# Side-chain replacements in a minibinder against a DUF1840 protein

The target was a DUF1840 domain-containing protein from Piscirickettsiaceae.

Target sequence: MIIFQTKHHADVSMFDNVALKLIGLMGHSASVPGALTEEEVEQAHKKLSEVITNPSAQSGDDWEDDSVSLAHRAQPLLELLDAANQNNDHVIWEKSLR

Starting binder: MKIKLAKRIAKRIVKRLIKKFGLKNLKSTLLEELNGGRLRITVVFEDDEQEVTIEIFFNFKKEKVTIIVFIRDKFDGALRRYFYTYKFKEVLQ

Co-folded model of the target and the binder:
């Protein structure tokens, strides 16, 4: 499990393969742990939103109903990015053992 | 050139962090170009006791560098995070 955190929002957890895909779509290397500074959060949200609202641009991930499932799974992360953007906070993610 | 300057600043920061945290075994480095002419350099150290990921963010318009250090202790799984912000001139002096 990968956990995404920002100061003023509940944590968002997801399976490693989904998390790595979304991290790449935000414009970060698909690696864990990692971060977005407050300067990068708005662009990361924009990039991820554009992919989700344009499902034909989603890659051919072999995981289950990838195109629809990825959009649905991205929504909690988009909310976390919104909160970080509104509060001018950074975002971090790391491997969760708990 | 921006990349040359960023690498010079990153080298000095990593040298300081090696001394501060006793880092061993440089595992990898990665440079990423970001929107607005910003850069990110990621440096990973890993030994038997800990895994350390350093993310270094460069804002050339503000001449500012932000560093986030992730330290995972392999014995108990404890995670520590450290945040630093400097002006370029503070690092280069």
């Amino acid at each position: 499990m990968i956990i995404f955190q920002t100061k003023h929002h509940a944590d968002v957890s997801m399976f490693d393969n989904v998390a790595l895909k979304l991290i790449g779509l935000m414009g970060h290397s698909a690696s864990v742990p990692g971060a977005l500074t407050e300067e990068e959060v708005e662009q990361a949200h924009k990039k991820l939103s554009e992919v989700i609202t344009n499902p034909s641009a989603q890659s051919g991930d072999d995981w289950e109903d990838d195109s629809v499932s990825l959009a649905h799974r991205a929504q909690p992360l988009l909310e976390l990015l919104d909160a970080a953007n509104q509060n001018n906070d950074h975002v971090i993610w790391e491997k969760s053992l708990r | 050139m921006k990349i040359k300057l960023a690498k010079r600043i990153a080298k000095r920061i990593v040298k300081r962090l090696i001394k501060k945290f006793g880092l061993k075994n440089l595992k990898s480095t990665l440079l990423e170009e970001l929107n607005g002419g910003r850069l990110r350099i990621t440096v990973v150290f890993e030994d038997d006791e800990q895994e350390v990921t350093i993310e270094i963010f460069f804002n050339f318009k503000k001449e500012k560098v932000t560093i986030i250090v992730f330290i995972r202790d392999k014995f108990d799984g404890a995670l520590r995070r450290y945040f630093y912000t400097y002006k370029f001139k503070e690092v280069l002096q």

All structures and binding effects described here came from computation, not measurement.

## E32I + F83L

In the starting binder, the first baseline, Glu32 hydrogen-bonded to the backbone of target Ser29, and Phe83 rested against target His90. In the E32I + F83L mutant, the predicted hold on the target was far weaker. No reliable binding arrangement emerged, so contacts could not explain the loss, and both replacements were dropped.

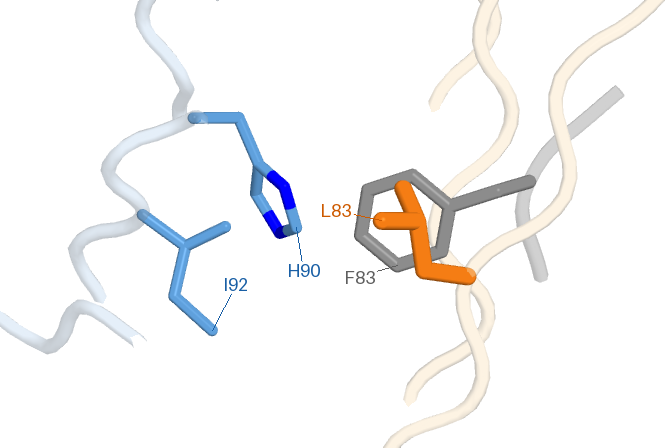
F83L beside target His90 and Ile92, with the old side chain gray, the new one orange and target residues blue. In every panel, a dashed line is a polar contact in that particular model; a bond that most other predictions lack is treated as absent in the text.

## N35E + F57H

Binder Asn35 touched target Gln43, while Phe57 lay against target Ala35, Thr37 and Glu40. This mutant looked like an improvement in the predictions and became the baseline.

Glu35 hydrogen-bonded to target Gln43 and formed a salt bridge with target Lys47. His57 stayed against target Thr37 and Glu40, adding a hydrogen bond to the latter, while binder Ile68 picked up target Ala35. Polar partners probably suited this charged helix, though neither replacement was tested alone.

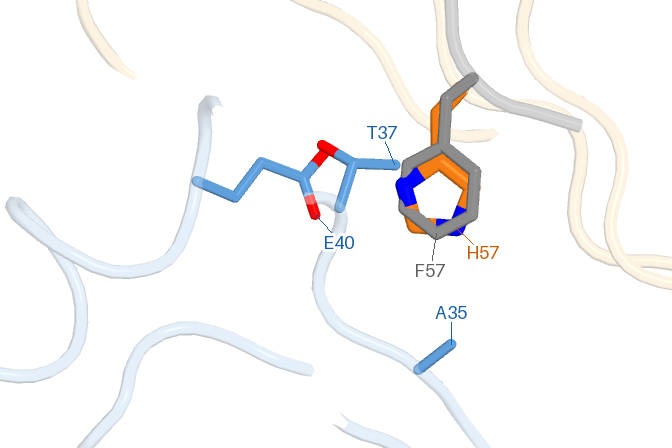
F57H with target Ala35, Thr37 and Glu40.

## K62Y + F70L

Binder Lys62 now formed a salt bridge with target Glu39, and Phe70 covered target Pro33, Gly34 and Ile92. Carrying K62Y + F70L, the binder was predicted to be far weaker than the baseline, which was retained.

Tyr62 made no lasting contact, Leu70 fell short of target Ile92, and binder Arg81 lost its salt bridge to target Glu94. Reduced packing and lost charge pairing may both have contributed.

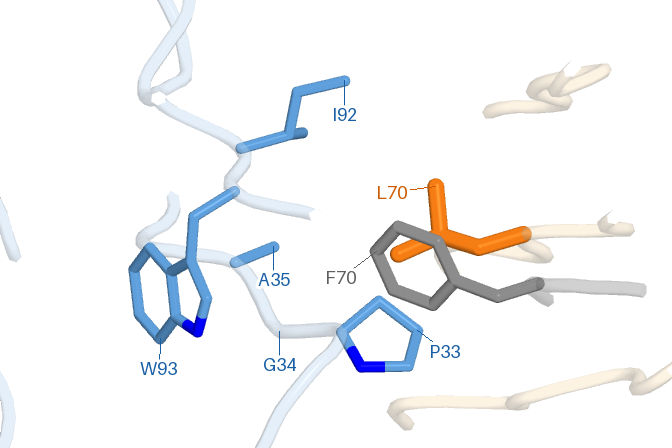
F70L with target Pro33, Gly34, Ala35, Ile92 and Trp93.

## E32H + A78M

Binder Glu32 touched target Ser29 and hydrogen-bonded to its backbone, whereas Ala78 had no regular partner. With E32H + A78M, the modelled hold was much weaker, and the baseline stood.

His32 only grazed target Gly27 and Ser29, and Met78 found no partner. The lost hydrogen bond was a plausible cause, since a carboxylate accepts backbone NH groups well.

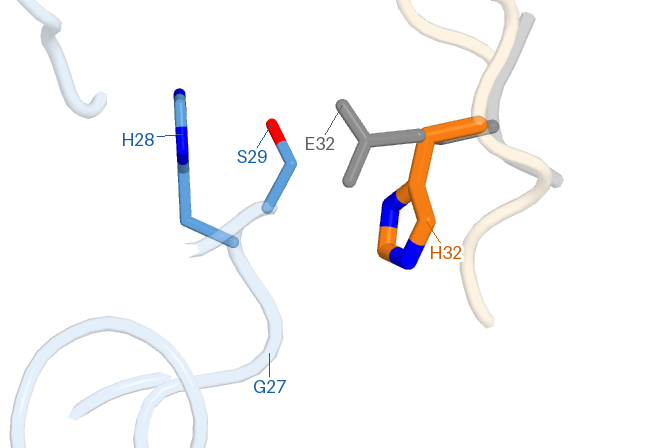
E32H near target Gly27, His28 and Ser29.

## R40Q + F70Y

Binder Arg40 lay against target His28 and formed a salt bridge with target Glu40; Phe70 covered target Pro33, Gly34 and Ile92. Honestly, this mutant looked like a large step backward in the predictions, and it was discarded.

Its placement was uncertain. Glutamine removed a charge and tyrosine added a hydroxyl at a largely nonpolar patch, either of which could have hurt.

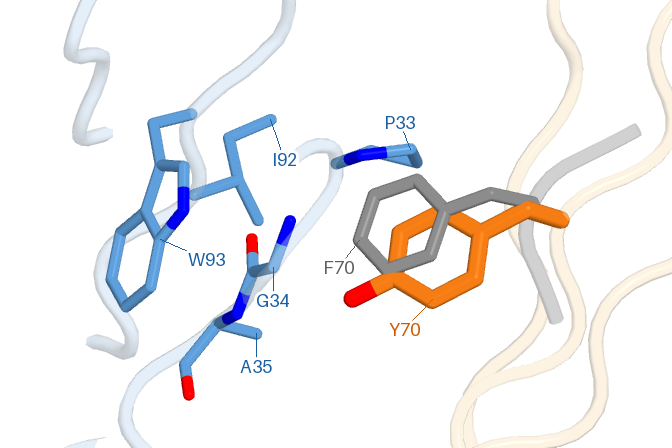
F70Y with target Pro33, Gly34, Ala35, Ile92 and Trp93.

## L79K + T85K

Binder Leu79 leaned on target Glu94, and Thr85 had no persistent contact. Carrying L79K + T85K, the design was predicted to bind more strongly, and it became the baseline, keeping N35E + F57H.

Lys79 hydrogen-bonded to the backbone of target Lys95, and Lys85 formed a salt bridge with target Glu38. Binder Phe70 and Arg81 also settled against target Glu94, although binder Lys62 lost its salt bridge. The long, positive side chains probably helped by reaching polar partners that their predecessors could not engage.

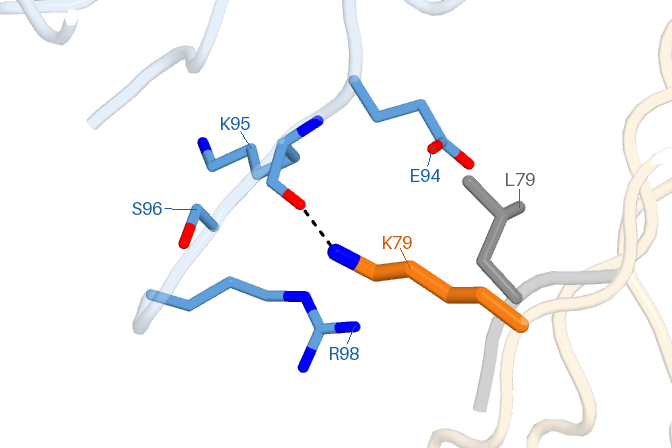
L79K near target Glu94, Lys95, Ser96 and Arg98.

## D76T + A78E

Neither Asp76, in a binder loop, nor nearby Ala78 consistently touched the target. In the D76T + A78E mutant, the computed hold was essentially unchanged, so the baseline stayed. The new residues also lacked partners, which probably explained the tolerance.

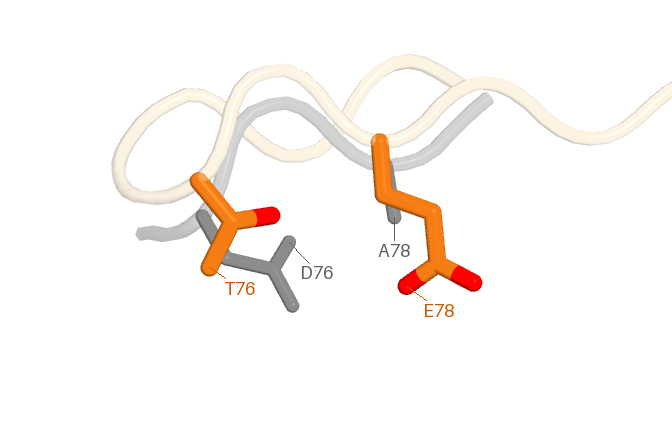
D76T + A78E, with no target residue close enough to draw.

## R40T + R81N

Binder Arg40 engaged target His28 and Glu40, while Arg81 lay along target Ile92 and Glu94, pairing with the latter's charge. The mutant looked like a step backward in the predictions and was set aside.

Thr40 lost contact, and Asn81 merely brushed target Ile92 and Glu94. Short, neutral residues apparently could not replace arginine's reach and charge, even with binder Lys62 again bridging to target Glu39.

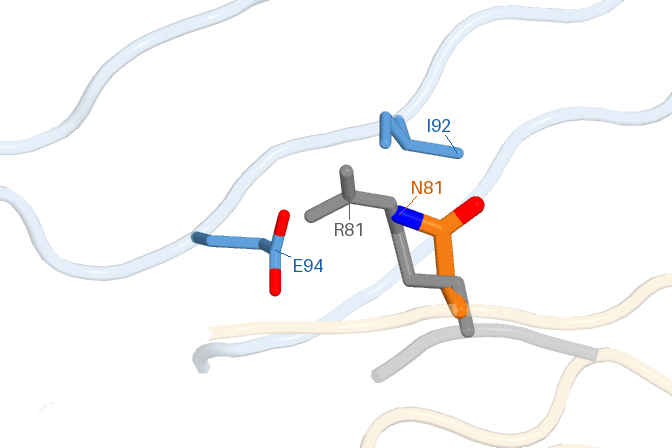
R81N beside target Ile92 and Glu94.

## R40Y + F70I

Binder Arg40 met target His28 and Glu40, and Phe70 spanned target Pro33, Gly34, Ile92 and Glu94. Carrying R40Y + F70I, the binder was expected to be far weaker, and the baseline remained.

No dependable complex was obtained. As an inference from chemistry alone, tyrosine could not supply the salt bridge, and branched isoleucine may have substituted poorly for a flat ring.

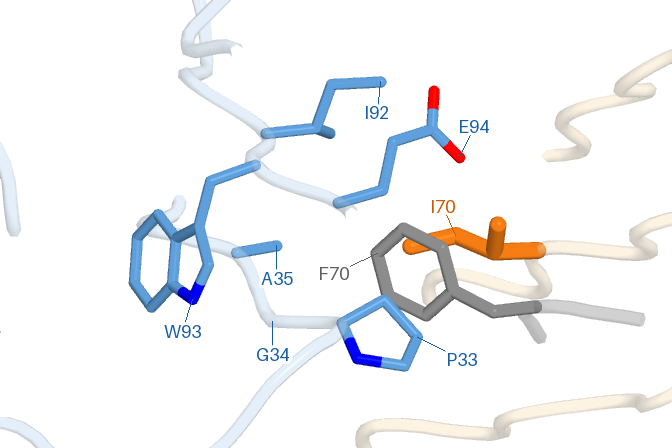
F70I with target Pro33, Gly34, Ala35, Ile92, Trp93 and Glu94.

## F70E + R72D

Binder Phe70 covered the same patch, while its strand neighbor Arg72 had no stable partner. In the F70E + R72D mutant, the predicted hold was far weaker, and neither replacement was kept.

The binder could not be placed reliably. Putting acids by a nonpolar patch and near target Glu94 may have been costly.

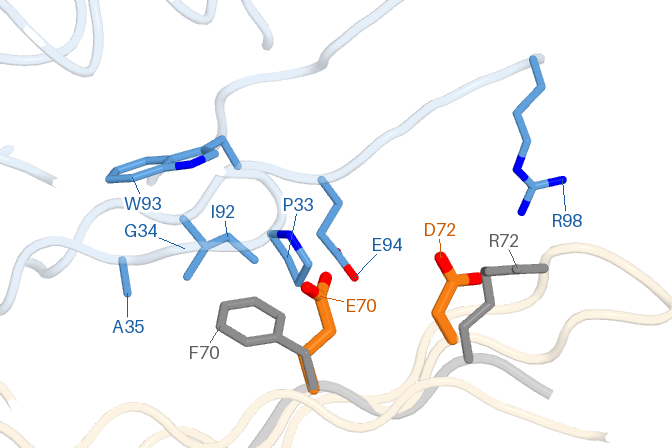
F70E + R72D laid onto the earlier design's pose, near target Pro33, Gly34, Ile92, Glu94 and Arg98.

## R38W + K62A

Binder Arg38 and Lys62 each only skimmed target Glu39. Honestly, the modelled mutant looked like a large step backward, leaving the baseline in place.

Neither new residue held a contact, and binder Phe83 left target Ile92. Losing positive charge near an acidic helix might have mattered, but these small contact changes did not explain so large a drop.

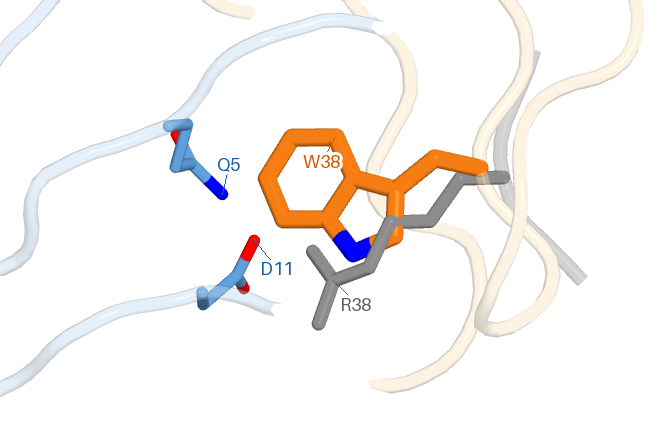
R38W with target Gln5 and Asp11, the old binder laid onto the new pose.

## R81E + F83Y

Binder Arg81 touched target Ile92 and bridged to target Glu94; Phe83 sat against target His90 and Ile92. Carrying R81E + F83Y, the binder was predicted to be weaker and was not kept.

Both positions retained their packing, and Tyr83 added a hydrogen bond to target His90. However, Glu81 put a negative charge beside target Glu94, probably turning attraction into repulsion.

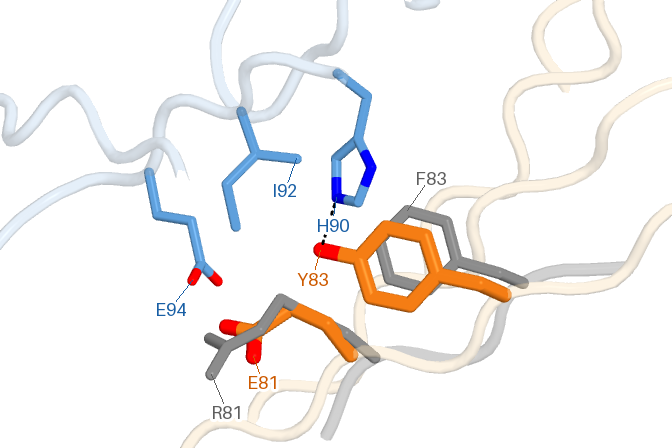
R81E + F83Y with target His90, Ile92 and Glu94.

## R40M + K79D

Binder Arg40 engaged target His28 and Glu40, and Lys79 bonded to the backbone of target Lys95. With R40M + K79D, the computed hold was weaker, so the baseline stood.

Met40 still touched target His28, and binder Arg38 took over the salt bridge to target Glu40. Asp79 lost the backbone bond and sat near the like charge of target Glu94, a likely contributor to the decline.

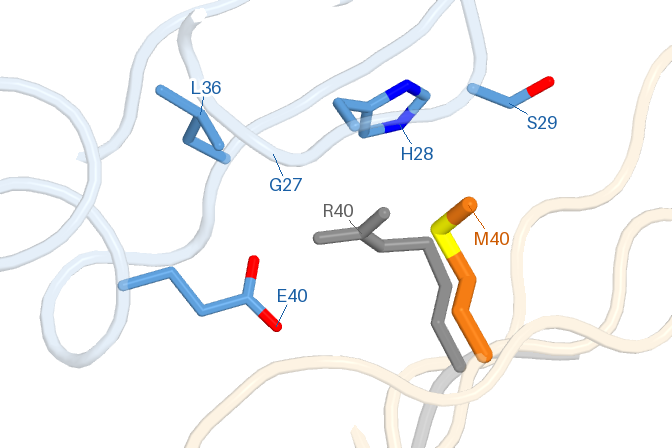
R40M among target Gly27, His28, Ser29, Leu36 and Glu40.

## I68Q + R72W

Binder Ile68 rested on target Ala35, while Arg72 lacked a regular contact. In the predictions, this mutant looked like a major setback, and it was dropped.

No trustworthy arrangement was available to explain why. Polar glutamine may have suited alanine's methyl group poorly, or bulky tryptophan may have disturbed the fit.

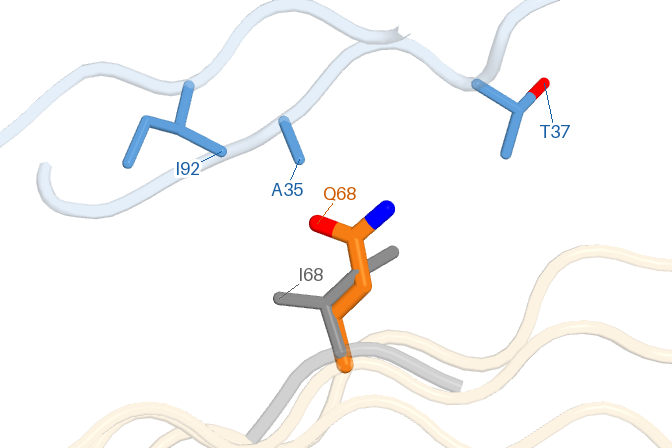
I68Q near target Ala35, Thr37 and Ile92.

## F83W + K85R

Binder Phe83 touched target His90 and Ile92, and Lys85 paired with target Glu38. Carrying F83W + K85R, the binder was predicted to be about as strong as the baseline, which was kept.

Trp83 preserved the packing and Arg85 the salt bridge, suggesting that chemical class mattered more here than exact shape.

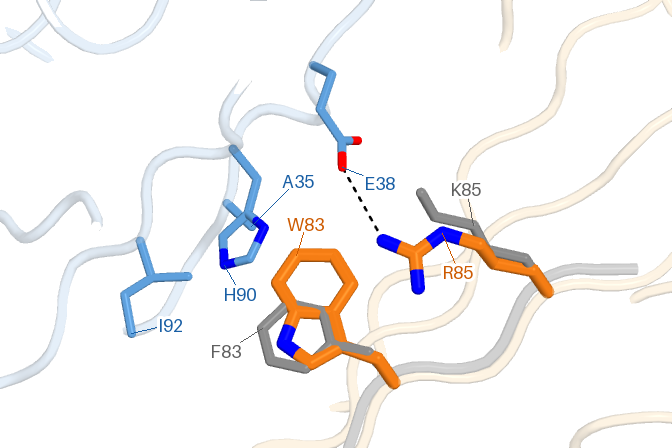
F83W + K85R with target Ala35, Glu38, His90 and Ile92.

## R38E + F83Y

Binder Arg38 grazed target Glu39, and Phe83 lay against target His90 and Ile92. In the R38E + F83Y mutant, the predicted hold was weaker, and the baseline remained.

Glu38 had no lasting partner, while Tyr83 hydrogen-bonded to target His90 but left target Ile92. Either the lost packing or the charge reversal near the acidic helix could have been responsible.

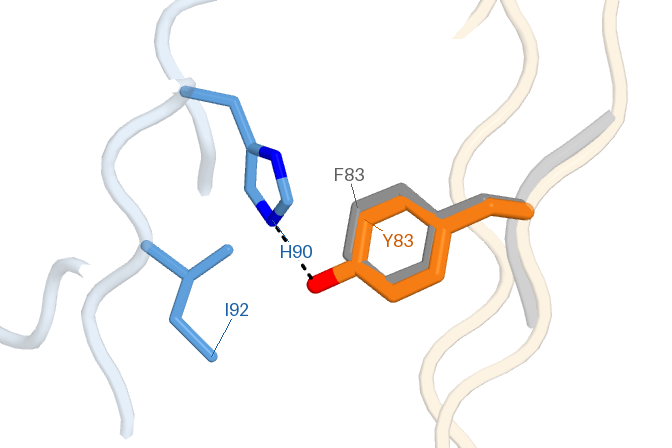
F83Y beside target His90 and Ile92.

## The resulting design and what the predictions favor

The best design carried N35E + F57H + L79K + T85K. It fared far better than the start in the predictions, and its interface was modelled with confidence.

Final binder: MKIKLAKRIAKRIVKRLIKKFGLKNLKSTLLEELEGGRLRITVVFEDDEQEVTIEIHFNFKKEKVTIIVFIRDKFDGAKRRYFYKYKFKEVLQ

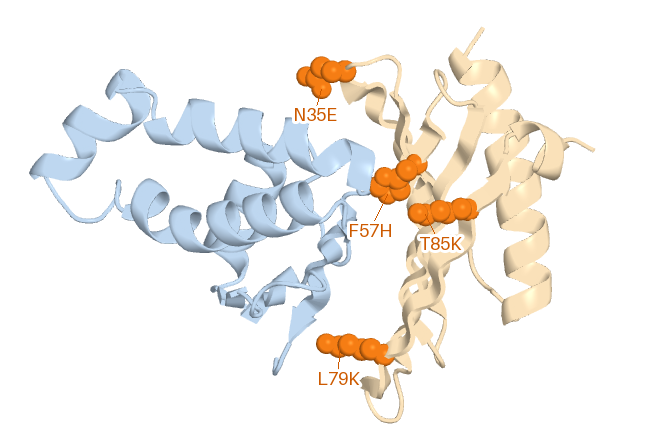
The final complex, with the target pale blue, the binder pale orange and side chains that differ from the start as orange spheres.

Because replacements came in pairs, preferences at single positions remain inferences. The predictions favor a nonpolar center: binder Phe70 over target Pro33, Gly34 and Ile92, binder Ile68 on target Ala35, and phenylalanine or tryptophan at binder position 83 against target His90 and Ile92.

Around it, they favor complementary charges, with binder Arg40, Arg81 and Lys85 (or Arg85) facing target Glu40, Glu94 and Glu38, respectively, and binder Glu35 facing target Lys47. They also favor hydrogen bonds from binder Glu32 and Lys79 to the target backbone, and from binder His57 to target Glu40. Binder Thr53, Glu55, Asn59, Lys64 and Thr66 made contacts too, but were never varied.

The predictions argue against replacing binder Phe70 or Glu32, removing the arginines at binder positions 40 and 81, or placing acids at binder positions 38, 79 and 81, near the target's glutamates.